# Substitutions in a nanobody against ribosomal protein uL24

The target is large ribosomal subunit protein uL24 from Pseudomonadota: MKRIKSGDEVIVIAGKSKGHIGKVLRVIDDAVVVEGGNLIKKHIKPNPQKPENKGGIIAREAPLHVSNVAHYNPVTKKADKVGFKYLESNGVSKKVRYYKSNNEIIDRI

The starting binder is a nanobody: QVQLVESGGGLVQAGGSLRLSCAASGRISSILAIGWFRQAPGKERDIVAAIRWSTGLPYYADSVKGRFTISRDNAKNTVYLQMNSLKPEDTAVYYCNANRPSRSGSGYENSWGQGTQVTVSS

Predicted structure:
């Protein structure tokens, strides 16, 4: 079970984007893309097939190594570590993630 | 959207007790947690204790475990912080905070109370 999944709230703990809090958009091997994090300029060429698309410079989230992000606990407003535990329901054991600081289950809703 | 009114601060001798109250009103149905943060002069505002709204599970900072108790009165939408065995290091402005998820994606919305001063004399 991966520590960080798409949709998780994370805080960047190292690098240029240190301190940024955002949602994980996707996970790529040992890297994550965080909404609004690690922005880089991307030059978009004009597309003659789409005249409305004139190109330009846009900002895009670039991947961050997973070691540079931590889970963000909104209750404590701090980076937090996650643990894994099993919950029993109707005879079925499910592995879930939880914030170690307050034992809150991460899998919300 | 969420209004928070703190009360119960004051001056107390070391070893004494105080009880803080935080009454919540307004759009409280989506609250994730209500808690207490404190800020001493020249220091960052830091968490003291919080209670998860849906489960009633409390959190305590290590510095207050065993001395402080957070509780909730659901009928009054009020959260209490019972502070026992107070130390001069507990002197700070105590702020109530309500936290709820942002509607539009990642992120969280916070409401803060006005703060109540707690002063513990040696």
């Amino acid at each position: 079970m991966k520590r960080i999944k798409s949709g998780d709230e994370v805080i960047v703990i190292a690098g240029k984007s240190k301190g940024h809090i955002g949602k994980v958009l996707r996970v790529i091997d040992d890297a994550v893309v965080v909404e609004g994090g690690n922005l880089i300029k991307k030059h978009i060429k004009p597309n003659p097939q789409k005249p409305e698309n004139k190109g330009g410079i846009i900002a895009r989230e670039a991947p961050l190594h997973v070691s540079n992000v931590a889970h963000y606990n909104p209750v404590t407003k701090k980076a937090d570590k996650v643990g894994f535990k099993y919950l029993e329901s109707n005879g079925v054991s499910k592995k879930v993630r939880y914030y170690k600081s307050n034992n809150e289950i991460i899998d919300r809703i | 959207q969420v209004q928070l009114v703190e009360s119960g601060g004051g001056l107390v001798q070391a070893g004494g007790s105080l009880r803080l109250s935080c009454a919540a009103s307004g759009r409280i149905s989506s609250i994730l947690a209500i808690g207490w943060f404190r800020q001493a002069p020249g220091k960052e505002r830091d968490i003291v204790a919080a209670i998860r709204w849906s489960t009633g599970l409390p959190y305590y900072a290590d510095s207050v475990k065993g001395r402080f108790t957070i509780s909730r009165d659901n009928a009054k939408n009020t959260v209490y912080l019972q502070m026992n065995s107070l130390k001069p290091e507990d002197t700070a402005v105590y702020y109530c905070n309500a936290n709820r998820p942002s509607r539009s994606g990642s992120g969280y919305e916070n409401s803060w109370g006005q703060g109540t001063q707690v002063t513990v004399s040696s």

The target site comprises strand residues Glu9, His20, Ile21, Tyr72, Asn73, Lys77, Tyr99 and Glu104, and loop residues Glu35, Gly36, Pro74, Val75, Thr76, Ser101 and Asn102. Numbering is sequential along each chain, without an antibody scheme.

Every structure is modelled, and every verdict on binding is a prediction drawn from the computed interface. Each trial makes substitutions in the incumbent, the best binder so far.

## Trial 1: asparagine 99 to tyrosine, proline 101 to arginine

Both positions lie in CDR3, the binder's third binding loop. Their contacts are unknown, because the starting design cannot be placed reliably on the target. By the model's reckoning, the variant is a weaker binder than the incumbent. Its placement is also uncertain, so contacts offer no explanation.

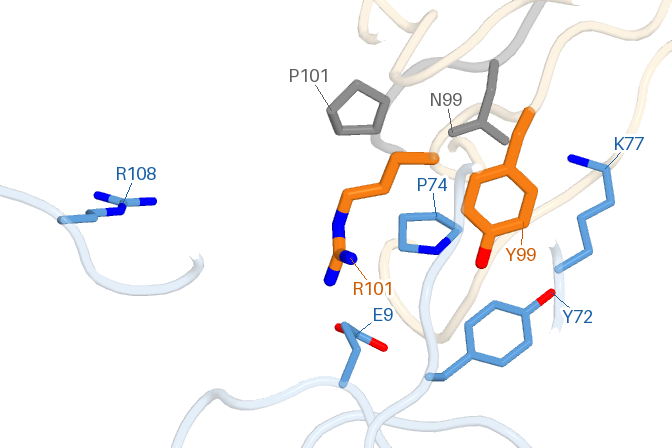
Asparagine 99 to tyrosine and proline 101 to arginine near target Glu9, Tyr72, Pro74 and Lys77, with old side chains gray, new ones orange and target residues blue. Throughout, dashed lines are the polar contacts of just the one model drawn; the text goes by what most predictions agree on, which may be fewer bonds.

## Trial 2: leucine 57 to valine, asparagine 99 to tyrosine

The tyrosine returns alongside a smaller CDR2 side chain, again with no known contacts to lose. For this pair, the model expects binding to rise, and both substitutions are carried forward. Binder Tyr99 rests against target Pro74 and Val75, while Val57 makes no consistent contact. An aromatic ring plausibly suits that nonpolar patch, but neither substitution can be credited alone.

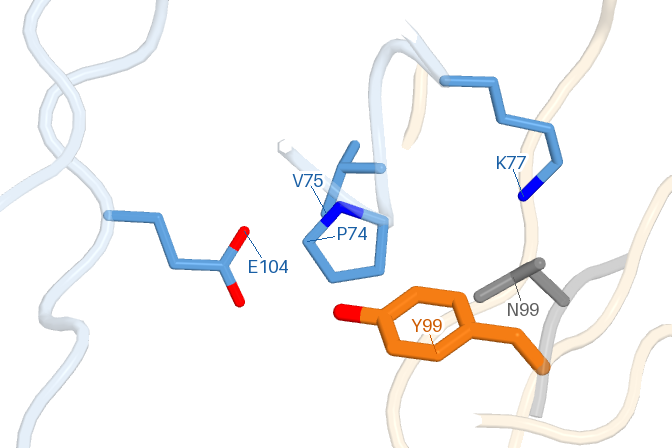
Asparagine 99 to tyrosine beside target Pro74, Val75 and Lys77.

## Trial 3: serine 106 to leucine

In CDR3, Ser106 hydrogen-bonds to target Glu35. With leucine there, binding drops sharply, per the model, and no reliable pose remains. A purely aliphatic side chain may be a poor neighbour for the carboxylate.

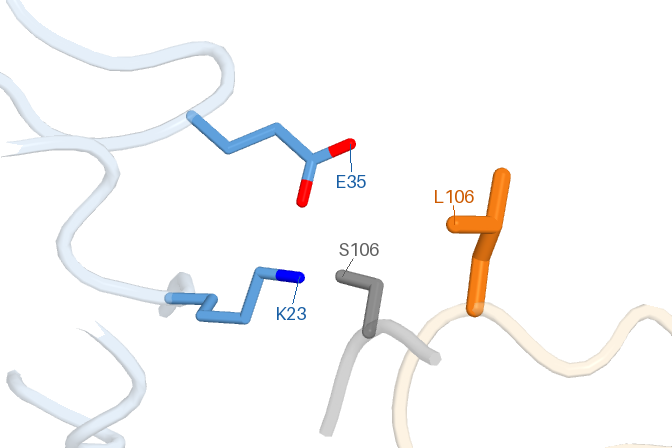
Serine 106 to leucine, overlaid on the earlier pose near target Lys23 and Glu35.

## Trial 4: serine 106 to alanine, tyrosine 108 to threonine

Ser106 bonds to target Glu35, and nearby Tyr108 lies against target Glu9 and Pro74. Together, these substitutions likely disfavor complex formation strongly, and the binder's placement becomes uncertain. The missing hydroxyl, the missing ring or both could be responsible.

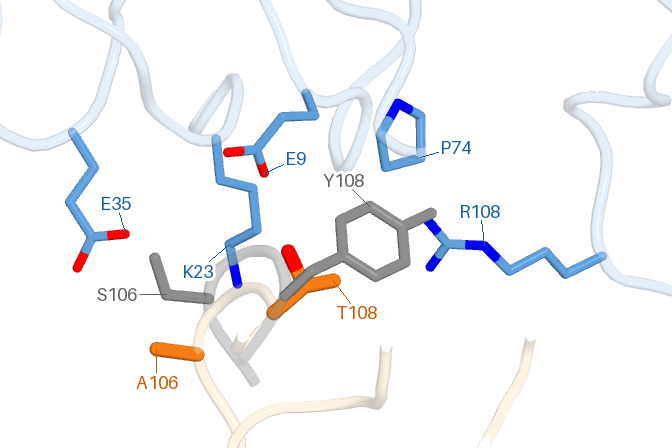
Serine 106 to alanine and tyrosine 108 to threonine, overlaid on the earlier pose near target Glu9, Glu35 and Pro74.

## Trial 5: serine 106 to tyrosine, asparagine 110 to aspartate

These CDR3 residues hydrogen-bond to target Glu35 and Lys77, respectively. Bearing both substitutions, the binder is predicted to bind more strongly, and it becomes the incumbent.

Tyr106 spreads across target His20, Glu35 and Gly36, and Asp110 forms a salt bridge with Lys77. The pose also shifts. Binder Ala33 and Arg52 reach target Val75, and Val57 reaches Glu104, while binder Asp46 loses its salt bridge to Lys78 and Ile47 leaves Val75. Broader packing and charge pairing may both help, though their shares cannot be separated.

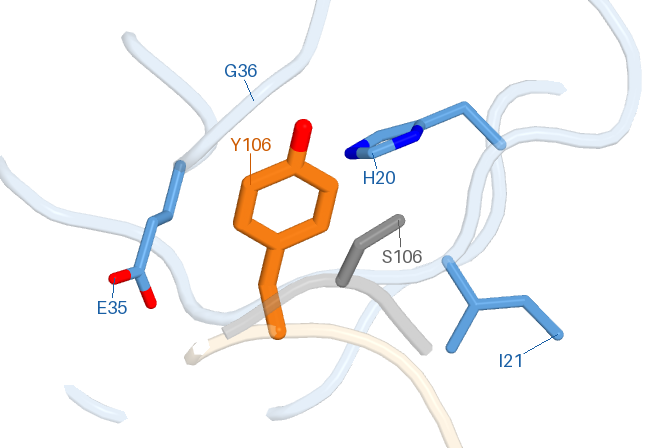
Serine 106 to tyrosine near target His20, Glu35 and Gly36, with the old binder overlaid on the new pose.

## Trial 6: tyrosine 59 to serine

In CDR2, Tyr59 lies against target Thr76, Ser101 and Asn102. The model rates the serine variant a far weaker binder than the incumbent and cannot place it confidently. Serine keeps a hydroxyl but is probably too short to span these loop residues.

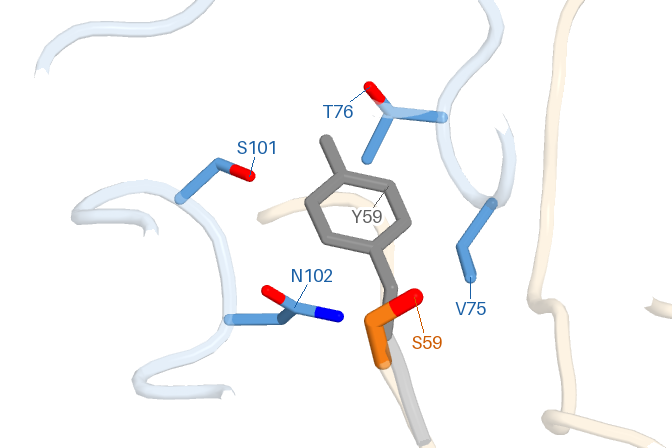
Tyrosine 59 to serine, overlaid on the earlier pose near target Thr76, Ser101 and Asn102.

## Trial 7: isoleucine 51 to leucine, tyrosine 59 to valine

Ile51, also in CDR2, only grazes target Val75, while Tyr59 covers Thr76, Ser101 and Asn102. For this pair, the model expects binding to fall steeply, with no dependable pose. Losing the ring's reach is a plausible cause, although Leu51 may contribute.

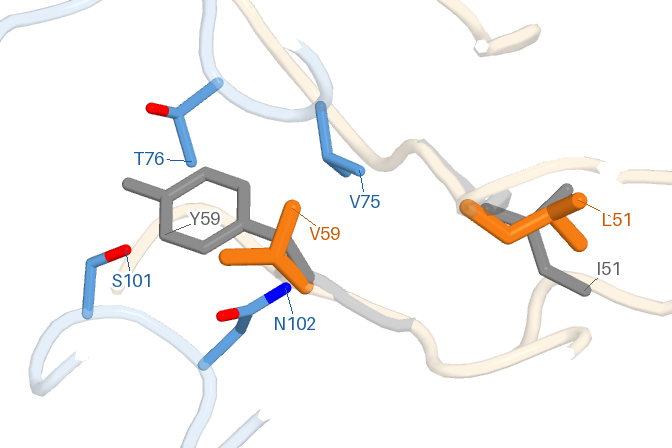
Tyrosine 59 to valine and isoleucine 51 to leucine, overlaid on the earlier pose near target Val75, Thr76 and Ser101.

## Trial 8: alanine 50 to glutamine

Ala50 in CDR2 sits against target Val75. With glutamine, predicted binding drops sharply and the pose becomes uncertain. A long polar side chain probably fits badly where a methyl group meets the valine.

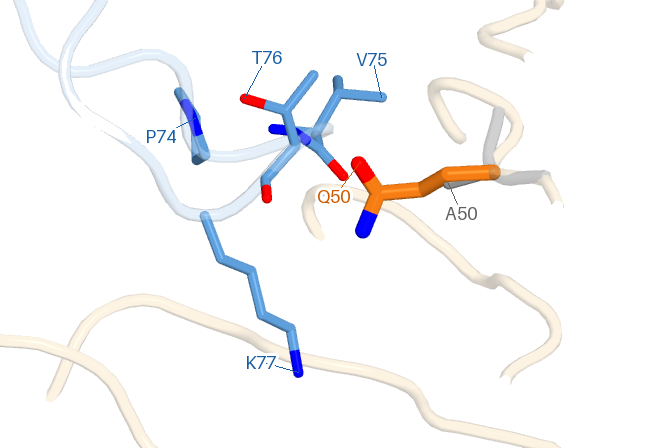
Alanine 50 to glutamine, overlaid on the earlier pose near target Pro74, Val75 and Thr76.

## Trial 9: asparagine 97 to glycine, glycine 107 to arginine

In CDR3, Asn97 hydrogen-bonds to target Lys77, and Gly107 brushes Ile21. The pair likely disfavors complex formation strongly, leaving no trustworthy pose. Glycine removes a side-chain partner for the lysine, and arginine may crowd Ile21, so either could be the cause.

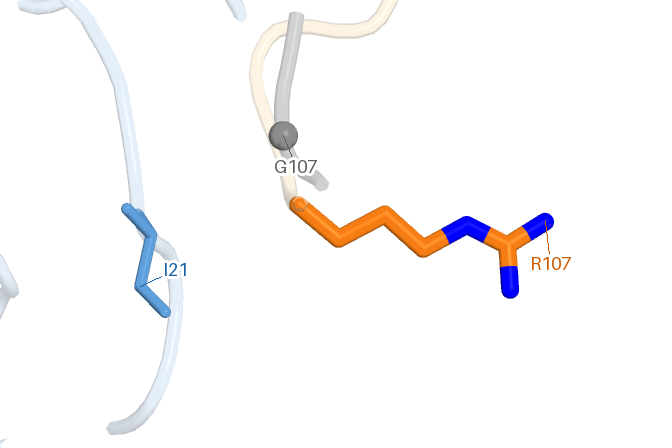
Glycine 107 to arginine beside target Ile21.

## Trial 10: tyrosine 59 to tryptophan, asparagine 97 to valine

Tyr59 contacts target Thr76, Ser101 and Asn102, and Asn97 bonds to Lys77. Bearing these substitutions, the binder is predicted to bind far less strongly, and its placement is unresolved. Tryptophan may be too bulky, and valine's side chain cannot accept a hydrogen bond, but the effects are confounded.

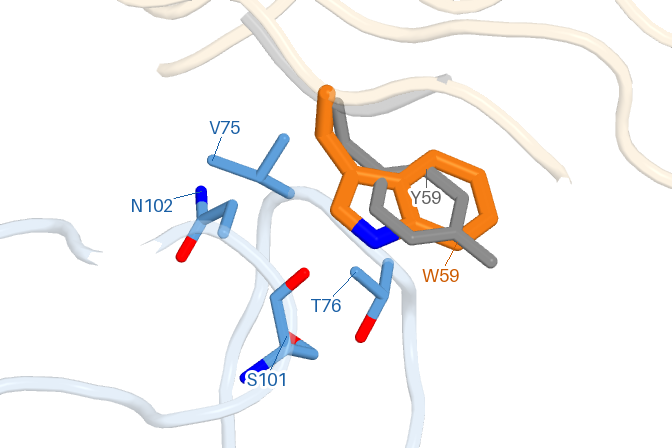
Tyrosine 59 to tryptophan, overlaid on the earlier pose near target Thr76, Ser101 and Asn102.

## Trial 11: arginine 52 to glycine, aspartate 110 to isoleucine

Arg52 in CDR2 touches target Val75 and forms a salt bridge with Glu104, while Asp110 pairs with Lys77. By the model's reckoning, this variant binds far more weakly than the incumbent. No pose is convincing, plausibly because both charge pairs disappear at once.

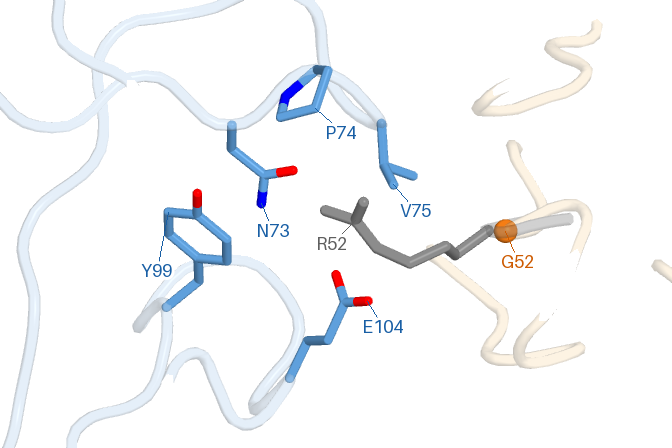
Arginine 52 to glycine, overlaid on the earlier pose near target Pro74, Val75 and Glu104.

## Trial 12: tyrosine 59 to aspartate, tyrosine 99 to glycine

Tyr59 covers target Thr76, Ser101 and Asn102. Binder Tyr99 now hydrogen-bonds to target Tyr72 and nestles against Tyr72, Pro74 and Lys77. For this pair, the model expects binding to fall steeply and finds no reliable placement. Removing two rings probably strips packing from both binding loops.

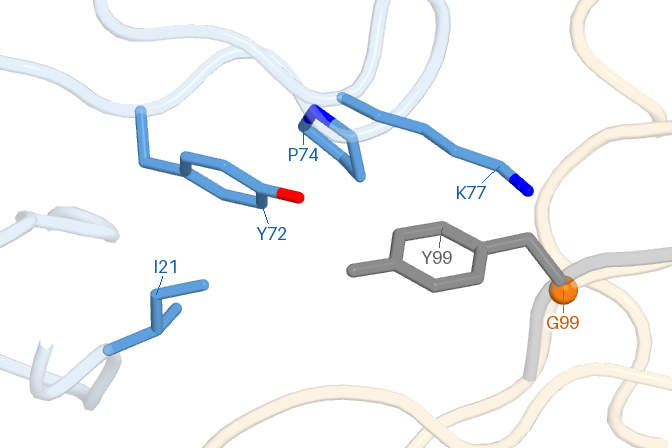
Tyrosine 99 to glycine, overlaid on the earlier pose near target Tyr72, Pro74 and Lys77.

## Trial 13: alanine 50 to threonine, tyrosine 59 to phenylalanine

Ala50 meets target Val75, and Tyr59 reaches Thr76, Ser101 and Asn102. With both replaced, binding drops, per the model, and the incumbent stays.

Thr50 keeps the Val75 contact and hydrogen-bonds to its backbone. Phe59 touches Val75 and Thr76 but misses Ser101 and Asn102. Binder Tyr99 trades its Tyr72 hydrogen bond and Lys77 packing for a bond and packing with target Glu9. Binder Ala33 gains Pro74, and Tyr106 loses His20. The new contacts apparently do not repay the lost ones, though neither substitution is isolated.

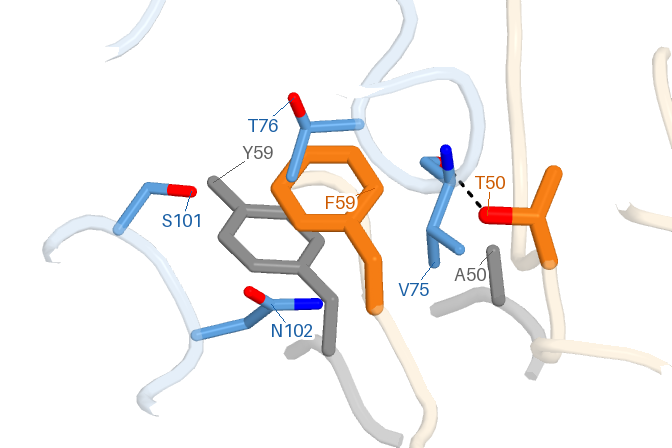
Tyrosine 59 to phenylalanine and alanine 50 to threonine near target Val75, Thr76, Ser101 and Asn102.

## Trial 14: tyrosine 99 to glycine

Binder Tyr99, which engages target Tyr72, Pro74 and Lys77, is now changed alone. Glycine likely disfavors complex formation strongly, and the pose is again uncertain. This isolates position 99, suggesting that its side chain anchors CDR3, although glycine may also loosen the loop.

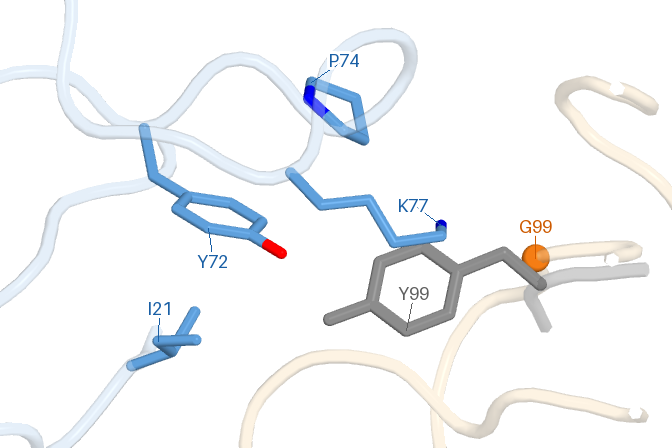
Tyrosine 99 to glycine beside target Ile21, Tyr72, Pro74 and Lys77.

## Trial 15: tyrosine 106 to aspartate

Tyr106 lies across target His20, Glu35 and Gly36. Bearing aspartate, the binder is predicted to bind far less strongly, with no settled pose. Aspartate gives up the ring's surface and may repel Glu35.

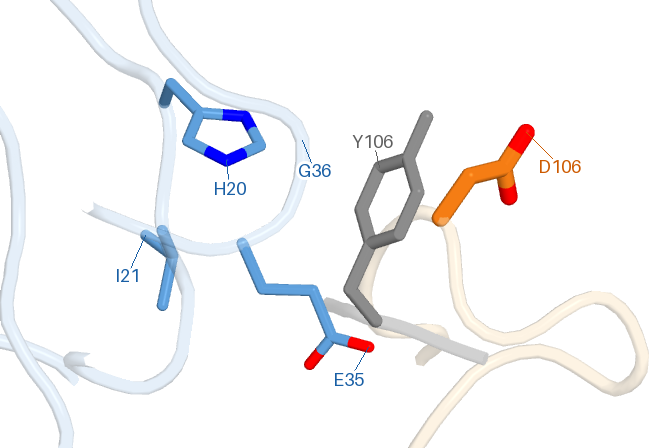
Tyrosine 106 to aspartate beside target His20, Glu35 and Gly36.

## Trial 16: leucine 32 to valine

Leu32 in CDR1 has no consistent contact with the target. By the model's reckoning, the valine variant is a far stronger binder than the incumbent, and it is kept. Val32 rests against target Pro74. The shorter, branched side chain may fit the proline more snugly, though one contact hardly explains so large a gain.

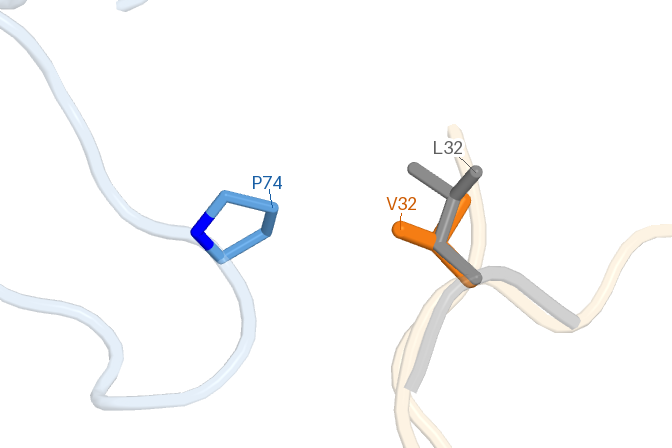
Leucine 32 to valine beside target Pro74.

## The resulting design

The best design overall carries Val32, Val57, Tyr99, Tyr106 and Asp110: QVQLVESGGGLVQAGGSLRLSCAASGRISSIVAIGWFRQAPGKERDIVAAIRWSTGVPYYADSVKGRFTISRDNAKNTVYLQMNSLKPEDTAVYYCNAYRPSRSGYGYEDSWGQGTQVTVSS

Its modelled interface is confident, and its predicted binding is far better than the starting design's.

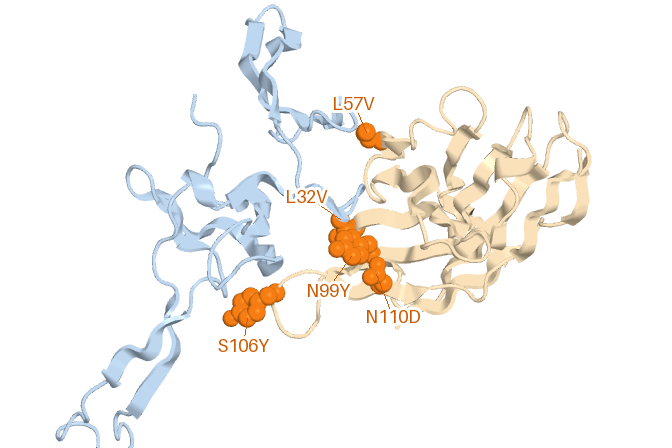
The whole final complex, with the target pale blue, the binder pale orange and side chains that differ from the start as orange spheres.

## What this target wants from a binder

The predictions favor compact nonpolar side chains against target Pro74 and Val75, supplied by binder Val32, Ala33 and Ala50. They favor binder tyrosines around that patch: 59 against Thr76 and Asn102, 99 against Tyr72, Pro74 and Lys77, and 106 against His20, Glu35 and Gly36. Binder Tyr108 also covers Ile21, Tyr72 and Pro74 and hydrogen-bonds to Glu9, while Gly107 bonds backbone to backbone with Ile21.

Complementary charges complete the modelled interface. Binder Arg52 pairs with target Glu104, which Val57 also touches, and Asp110 pairs with Lys77, supported by Asn97. Framework Phe37 and Ile47 meet target Lys77 and Thr76, respectively.

Single substitutions argue against glutamine at binder position 50, serine at 59, glycine at 99, and leucine or aspartate at 106. Paired substitutions suggest, less firmly, avoiding other replacements for Tyr59 and leaving Arg52, Asn97, Gly107, Tyr108 and Asp110 intact.